Engineer: The target is a 1,3-beta-glucan synthase regulator, or possibly one domain of it.

Target sequence: MADIQDLIDRLNSSSKHEIFWLGAADKSQISNLENALMLTFPEDFKVFLEKTGGGGVVEQEISGIEDNNALAEFGGTIFYDTNYCRKEYSLPDNLVVIYLKDDEVCWCIDTSKNNNGVVVSFDLFSKKIAKNLFPSFYDFFKEYVELRS

Starting antibody Fv, heavy chain (HC) and light chain (LC): VH: EVQLQESGPSLVKPSQTLSLTCSVTGDSVSSKEWSWIRKFPGNKLEYMGYIKKDGRAFYHPSLKSRISITRDTSKNQYYLQLNSVTTEDTATYYCASGSRRVWGAGTTVTVSS VL: DIVLTQSPATLSVTPGDSVSLSCRASQSVVFDLHWYQQKSHESPRLLIKYADERLSGIPSRFSGSGSGTDFTLSINSVETEDFGMYFCQQTYLFPETFGGGTKLEIK

Here is the predicted structure of the unmutated complex.
Amino acid sequence: MADIQDLIDRLNSSSKHEIFWLGAADKSQISNLENALMLTFPEDFKVFLEKTGGGGVVEQEISGIEDNNALAEFGGTIFYDTNYCRKEYSLPDNLVVIYLKDDEVCWCIDTSKNNNGVVVSFDLFSKKIAKNLFPSFYDFFKEYVELRS
Amino acid sequence: EVQLQESGPSLVKPSQTLSLTCSVTGDSVSSKEWSWIRKFPGNKLEYMGYIKKDGRAFYHPSLKSRISITRDTSKNQYYLQLNSVTTEDTATYYCASGSRRVWGAGTTVTVSS
Amino acid sequence: DIVLTQSPATLSVTPGDSVSLSCRASQSVVFDLHWYQQKSHESPRLLIKYADERLSGIPSRFSGSGSGTDFTLSINSVETEDFGMYFCQQTYLFPETFGGGTKLEIK
């Protein structure tokens, strides 16, 4: 909880990049998103969404909730990005998209009970989990901030 | 099968604008990300930038003030424009898919007075 | 920018030898490191993506390993068609960058 806020503060204090947050998301909107995707987010990711709503460094944004509307269908929202990858690339139902890397991969939180909170890469070409990248969203976000601050 | 082919001048004078075209066949230019990469004499490769599916382009910071990458969906092409060239811009220029699986054959551009 | 340092600059070998090519990143790129082959007068050809994932159609004698800052491309039993330039590329942090290359040449 406090560790996420410290990372947010570090990124906001940097003059290196333009920062844009989508705006704090209500707990009810986060719950709406979980229900719509039929999964449960890890607590560290929920804290991040409550504080920022998603976003970050402009043009390198973390997927989120835009305008406190969990079901908004715009690119860069968790709802749109996850459903798009489910439909077009057979993304497994337990993965939620948090970062669109390129045409080759997207980065996801795995919400399965045995792997809950691990950040993985999903290969859009082979349609398989390629790598376990970080043990948690917090570890991903820490690296994201360190490299951009 | 996706194929990429570069076209444009082989010689450009210093201070002029270098303009290159990448013709895409086998896929829509608006359905993927596409990039420009150049190789300098001495085998140094530089990722110049790319254009996303939504039409936004992203550029290497060292080129940002003088580079433009655009596309034309009706011609199924995307373009490189590099303003105010110097002899240091002499290179072989490649277009490539965002997946890095498909590259054009490359076009050598010499910047010389 | 993330700097990729490839070593050695040149490897002179006899067909049948096994070799390892090194790529070191100035900061962690996790697994977002890719290997290319480029022969004279050809465009680059992607061999290995994401450190160790060989592309379809690439001979099994090519393999990749590593994570973070240290990466290796291995070629078991070099064949005459393998001579050429080898480049690593990181795609972890924009701008994407390439290593300086390793030339694999016949002894």

What is the site like?

Analyst: Acidic loops around target Glu59 and Asp102 to Glu104 adjoin strands bearing Val105, Trp107 and Lys131, and a helix bearing Glu143 and Leu147. Numbering runs sequentially along each chain. All structures and outcomes here are computed, not measured.

Engineer: LC Val30 grazes target Leu133, Phe134 and Glu143, while LC Tyr50 rests on Glu104 and Val105. Is a mutant with LC V30S and Y50H an improvement or a regression?

Analyst: A predicted improvement, so it becomes the parent sequence. Ser30 brushes Leu133, and His50 lightly meets target Glu104, Val105 and Lys131. The smaller ring may fit more easily, but neither swap is isolated.

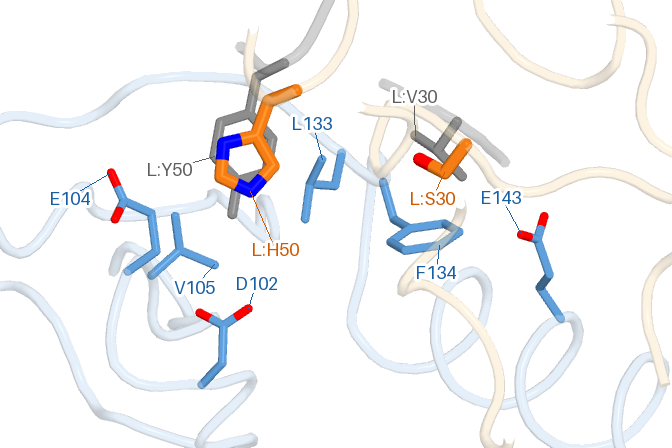
LC Y50H and V30S near target Glu104, Val105 and Leu133, with old side chains gray, new ones orange and target residues blue. The close-ups each come from a single predicted structure, whose polar contacts are dashed; the discussion ignores those that don't recur across predictions.

Engineer: HC Phe58 lies against target Glu59, LC Phe31 against Lys131 and Leu133, and LC Phe94 against Gln60. Might HC F58I with LC F31G and F94L bind more poorly?

Analyst: Yes, poorer binding is expected. Ile58 and Leu94 keep their partners, but Gly31 hardly reaches target Lys131, which loses its salt bridge to LC Asp52. Removing the ring probably leaves that strand less supported.

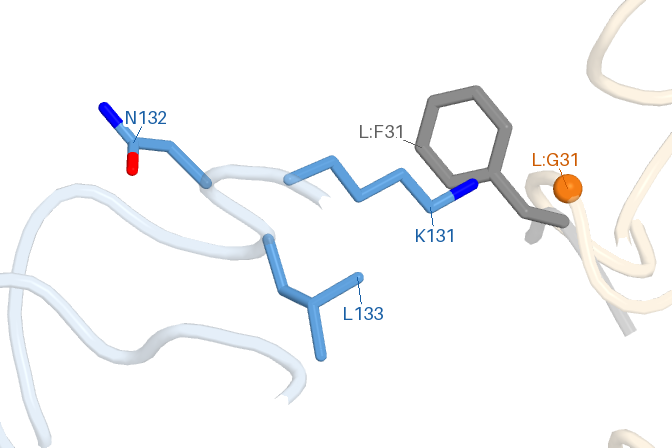
LC F31G beside target Lys131 and Leu133.

Engineer: HC Arg56 skims target Glu61, and LC Leu93 leans on Arg148. Do HC R56G and LC L93G favor or disfavor the complex?

Analyst: They favor it in the prediction, and both carry forward. The glycines only graze the target, but HC Lys52 gains a salt bridge and backbone hydrogen bond with target Glu59. Less bulk may let the antibody settle differently.

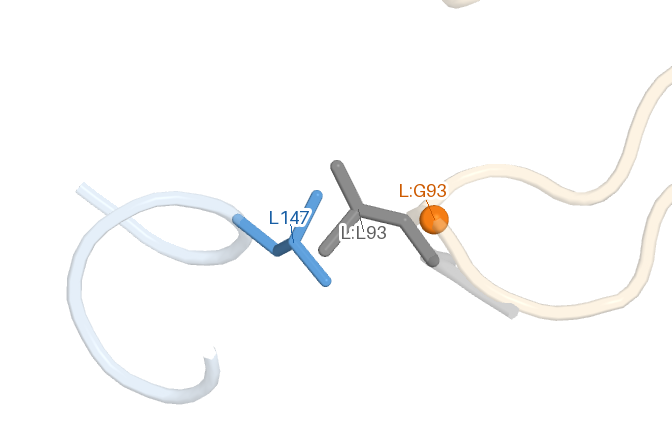
LC L93G near target Leu147, with the old binder laid onto the new pose.

Engineer: LC His50 lightly touches target Glu104, Val105 and Lys131, and LC Gly93 brushes Leu147. Are LC H50Y and G93L a step forward or back?

Analyst: A large predicted step back. Tyr50 hydrogen-bonds to target Asp102 and Leu93 regains Arg148, yet HC Lys52 loses its backbone bond to Glu59. The bulkier pair may shift the fit.

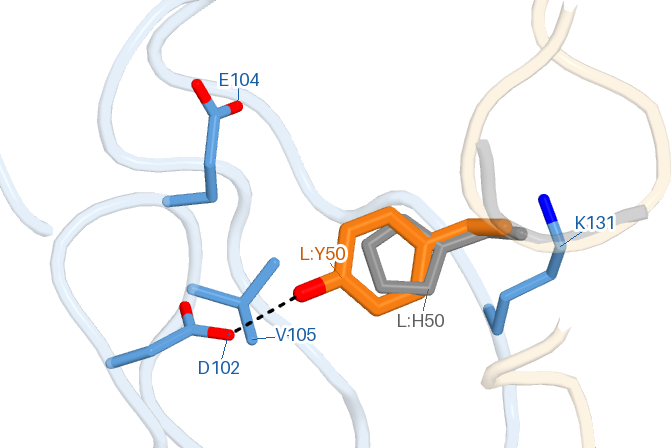
LC H50Y among target Asp102, Val105 and Lys131.

Engineer: HC Glu33 makes a backbone hydrogen bond with target Asp103, despite their like charges. LC Phe94 skims Gln60 and Leu147. Might HC E33P with LC F94L weaken binding?

Analyst: Yes, much weaker binding is expected, and no reliable arrangement emerges. Proline lacks an amide hydrogen and constrains the backbone, so it could disrupt that bond, though this is unconfirmed.

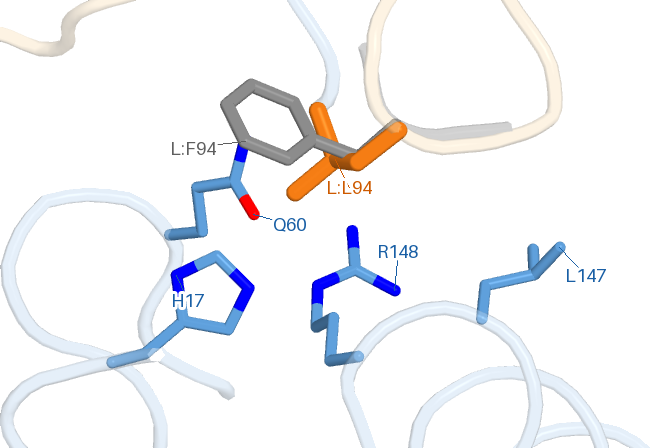
LC F94L near target Gln60 and Leu147, with the mutant laid onto the earlier pose.

Engineer: HC Gly56 scarcely meets target Glu59, while HC Phe58 covers Glu59 and Gln60. Is the complex favored by HC G56R and F58L?

Analyst: The model favors it, making this the parent sequence. Arg56 now forms a salt bridge with target Glu59, and Leu58 sits against the same residue. Arginine makes no such bridge in the starting design, so its value seems to depend on its surroundings.

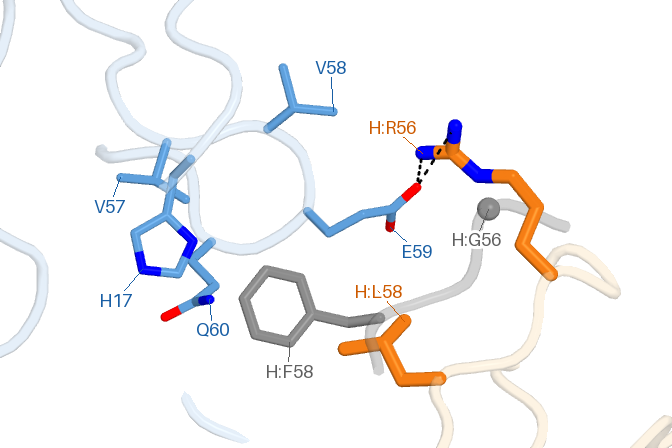
HC F58L and G56R around target Glu59 and Gln60.

Engineer: HC Leu58 contacts target Glu59, and LC His50 bonds to Lys131 through backbone. LC Tyr92 touches Trp107 and Leu147 and hydrogen-bonds to Glu143. Do HC L58F, LC H50Y and LC Y92T improve on that?

Analyst: They are a large predicted regression. Phe58 touches target Val58 and Glu59, Tyr50 bonds to Asp102, and Thr92 makes backbone bonds with Gln60 and Arg148. These apparently cannot offset losing the Glu143 bond and the HC salt bridges to Glu59.

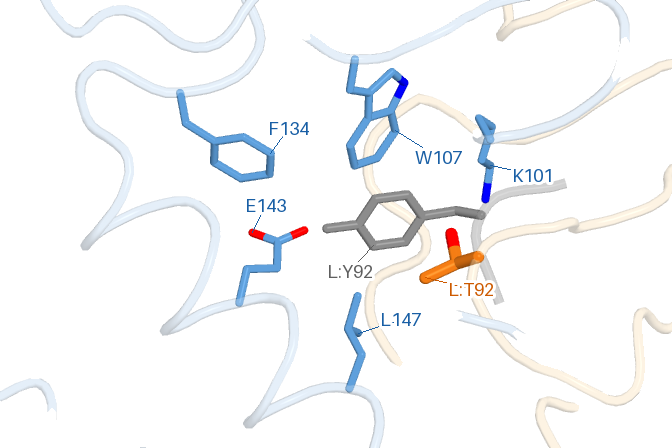
LC Y92T near target Trp107, Glu143 and Leu147.

Engineer: HC Arg56 and Leu58 engage target Glu59, and HC Ser99 rests against Glu104. Might HC R56K, L58Q and S99Y bind more poorly?

Analyst: Yes, far more poorly, the model suggests. Lys56 keeps the salt bridge, Gln58 makes only glancing contact, and Tyr99 presses on target Asp102 and Glu104. Looser packing or crowding could contribute, but the contacts don't settle it.

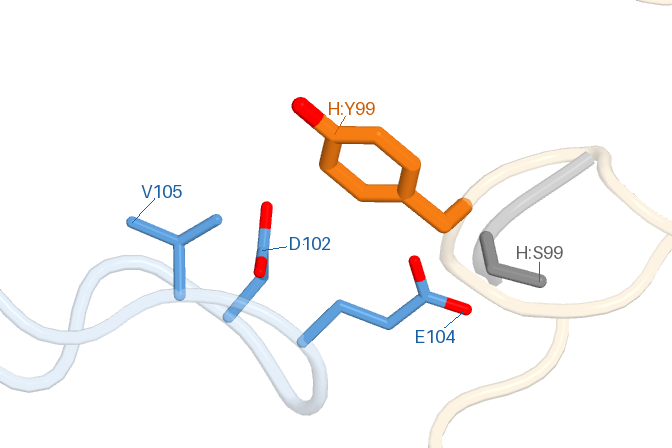
HC S99Y beside target Asp102 and Glu104.

Engineer: HC Glu33 meets target Asp103, HC Leu58 meets Glu59, and HC Ser99 meets Glu104. Do HC E33Y, L58F and S99D help or hinder complex formation?

Analyst: They are predicted to hinder it greatly, leaving no trustworthy pose. Asp99 would add negative charge beside an acidic loop and Tyr33 would add bulk, but either explanation is conjecture.

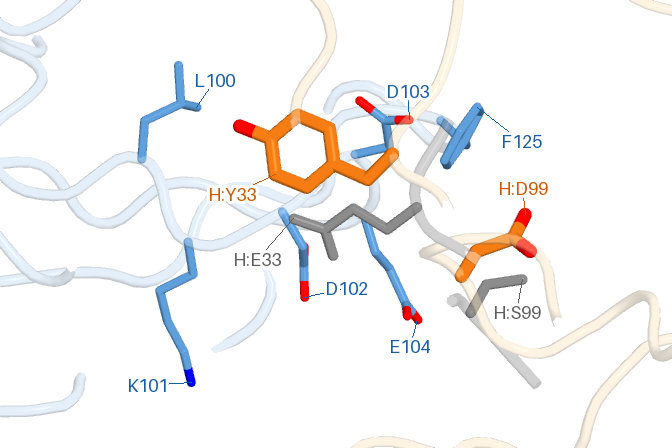
HC E33Y and S99D by target Asp102, Asp103 and Glu104.

Engineer: LC His50 has its backbone bond with target Lys131, and LC Glu53 forms a salt bridge with that lysine while lying near Asp123. Is LC H50Y with E53I better or worse?

Analyst: Much worse in the prediction. Tyr50 rests on target Val105 without the Lys131 bond, Ile53 finds no stable partner, and HC Arg56 loses its bridge to Glu59. Relieving repulsion from Asp123 seemingly doesn't repay those losses.

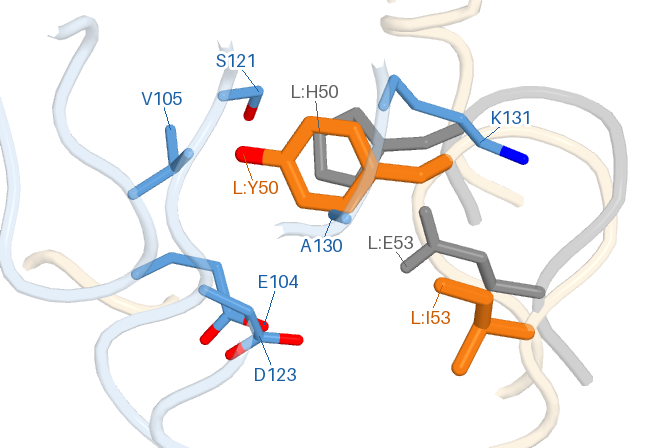
LC H50Y and E53I near target Val105, Asp123 and Lys131.

Engineer: HC Ser99 adjoins target Glu104, and LC Tyr92 spans Trp107, Glu143 and Leu147. Might HC S99A with LC Y92N lower affinity?

Analyst: Yes, a steep drop is expected. The complex is too uncertain to read contacts from, though asparagine may be too short to replace the ring.

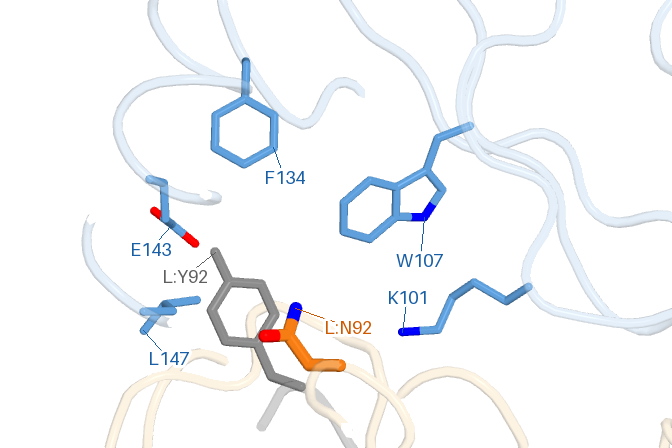
LC Y92N near target Trp107, Glu143 and Leu147.

Engineer: HC Arg56 pairs with target Glu59, HC Ser99 touches Glu104, and LC Phe31 lies on Lys131. Do HC R56H, HC S99G and LC F31I favor the complex?

Analyst: They strongly disfavor it in the model. His56 touches target Glu59 without a salt bridge, and Gly99 hardly meets Glu104. Ile31 contacts Ala130 and Lys131, but LC Asp52 and Glu53 lose their bridges to that lysine. Weaker charge pairing on both chains is a plausible cause.

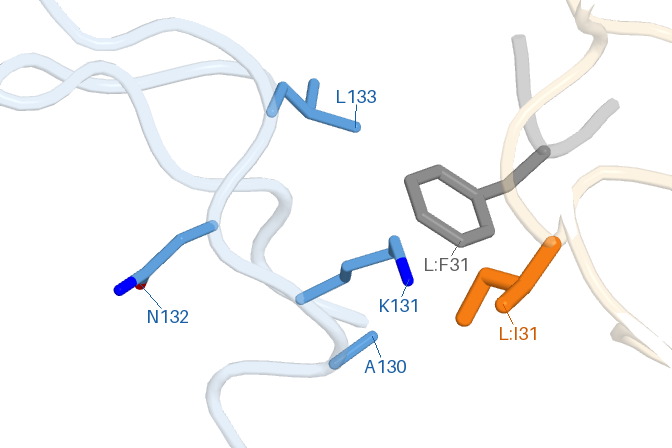
LC F31I beside target Ala130 and Lys131.

Engineer: HC Glu33 sits against target Asp103, LC Ser30 grazes Leu133, and LC Tyr92 contacts Trp107, Glu143 and Leu147. Are HC E33L, LC S30I and LC Y92H a gain or a loss?

Analyst: A predicted gain, and all join the parent sequence. Leu33 keeps the backbone bond and nestles against target Asp102 and Asp103 without repulsion. Ile30 meets hydrophobic Trp107 and Phe134, while His92 retains the Glu143 bond and Leu147 contact. Each swap could contribute.

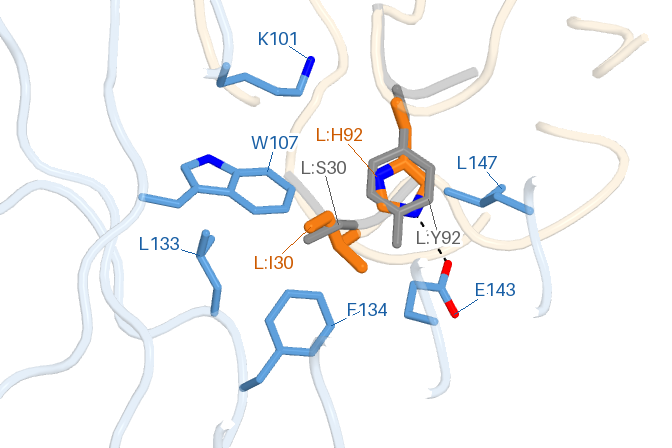
LC Y92H and S30I near target Trp107, Phe134, Glu143 and Leu147.

Engineer: HC Leu33 touches target Asp102 and Asp103, LC His50 touches Val105 and Lys131, and LC His92 touches Glu143 and Leu147. Might HC L33E with LC H50Y and H92T bind more poorly?

Analyst: Yes, far poorer binding is expected. Glu33 again faces target Asp103, and Thr92 keeps Leu147 but loses Glu143, both plausible costs. Tyr50 keeps its position's contacts and adds a bond to Asp102, so contacts alone don't explain why tyrosine recurs in poorer mutants.

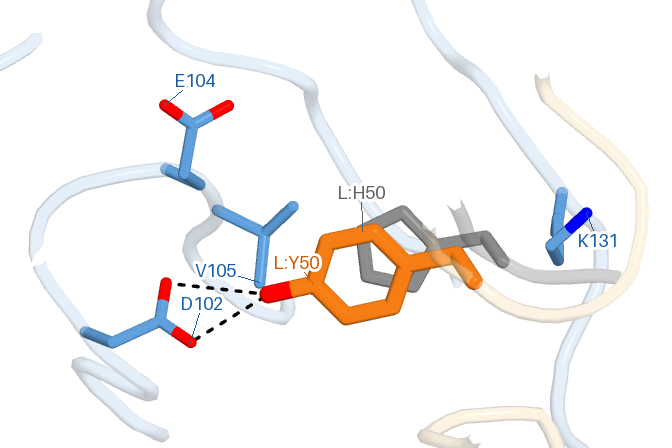
LC H50Y among target Asp102, Val105 and Lys131.

Engineer: Which design comes out best?

Analyst: The one with HC E33L and F58L and LC V30I, Y50H, Y92H and L93G relative to the start. Its predicted binding is far better, and its interface is confidently modelled.

Final sequence: VH: EVQLQESGPSLVKPSQTLSLTCSVTGDSVSSKLWSWIRKFPGNKLEYMGYIKKDGRALYHPSLKSRISITRDTSKNQYYLQLNSVTTEDTATYYCASGSRRVWGAGTTVTVSS VL: DIVLTQSPATLSVTPGDSVSLSCRASQSVIFDLHWYQQKSHESPRLLIKHADERLSGIPSRFSGSGSGTDFTLSINSVETEDFGMYFCQQTHGFPETFGGGTKLEIK

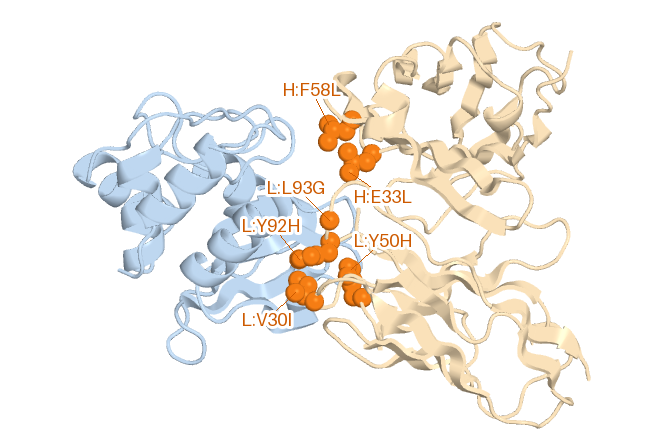
The final complex, with the target pale blue, the binder pale orange and side chains that differ from the start as orange spheres.

Engineer: What does this target want from a binder?

Analyst: The predictions favor positive charges facing its acidic residues: HC Lys52 and Arg56 at Glu59, HC Lys53 at Asp103, and HC Arg101 and LC Lys49 at Glu104. Target Lys131 suits LC Asp52 and Glu53, with LC Phe31 and His50 alongside.

They also favor leucine at HC 33 and 58, serine at HC 99, glycine at LC 93, hydrophobic LC Ile30 against target Trp107 and Phe134, and a ring at LC 92 that hydrogen-bonds to Glu143.

They lean against tyrosine at LC 50, short side chains at LC 92, proline or tyrosine at HC 33, and replacing LC Phe31 or HC Ser99. Every swap comes with others, so these preferences remain inferences from combinations.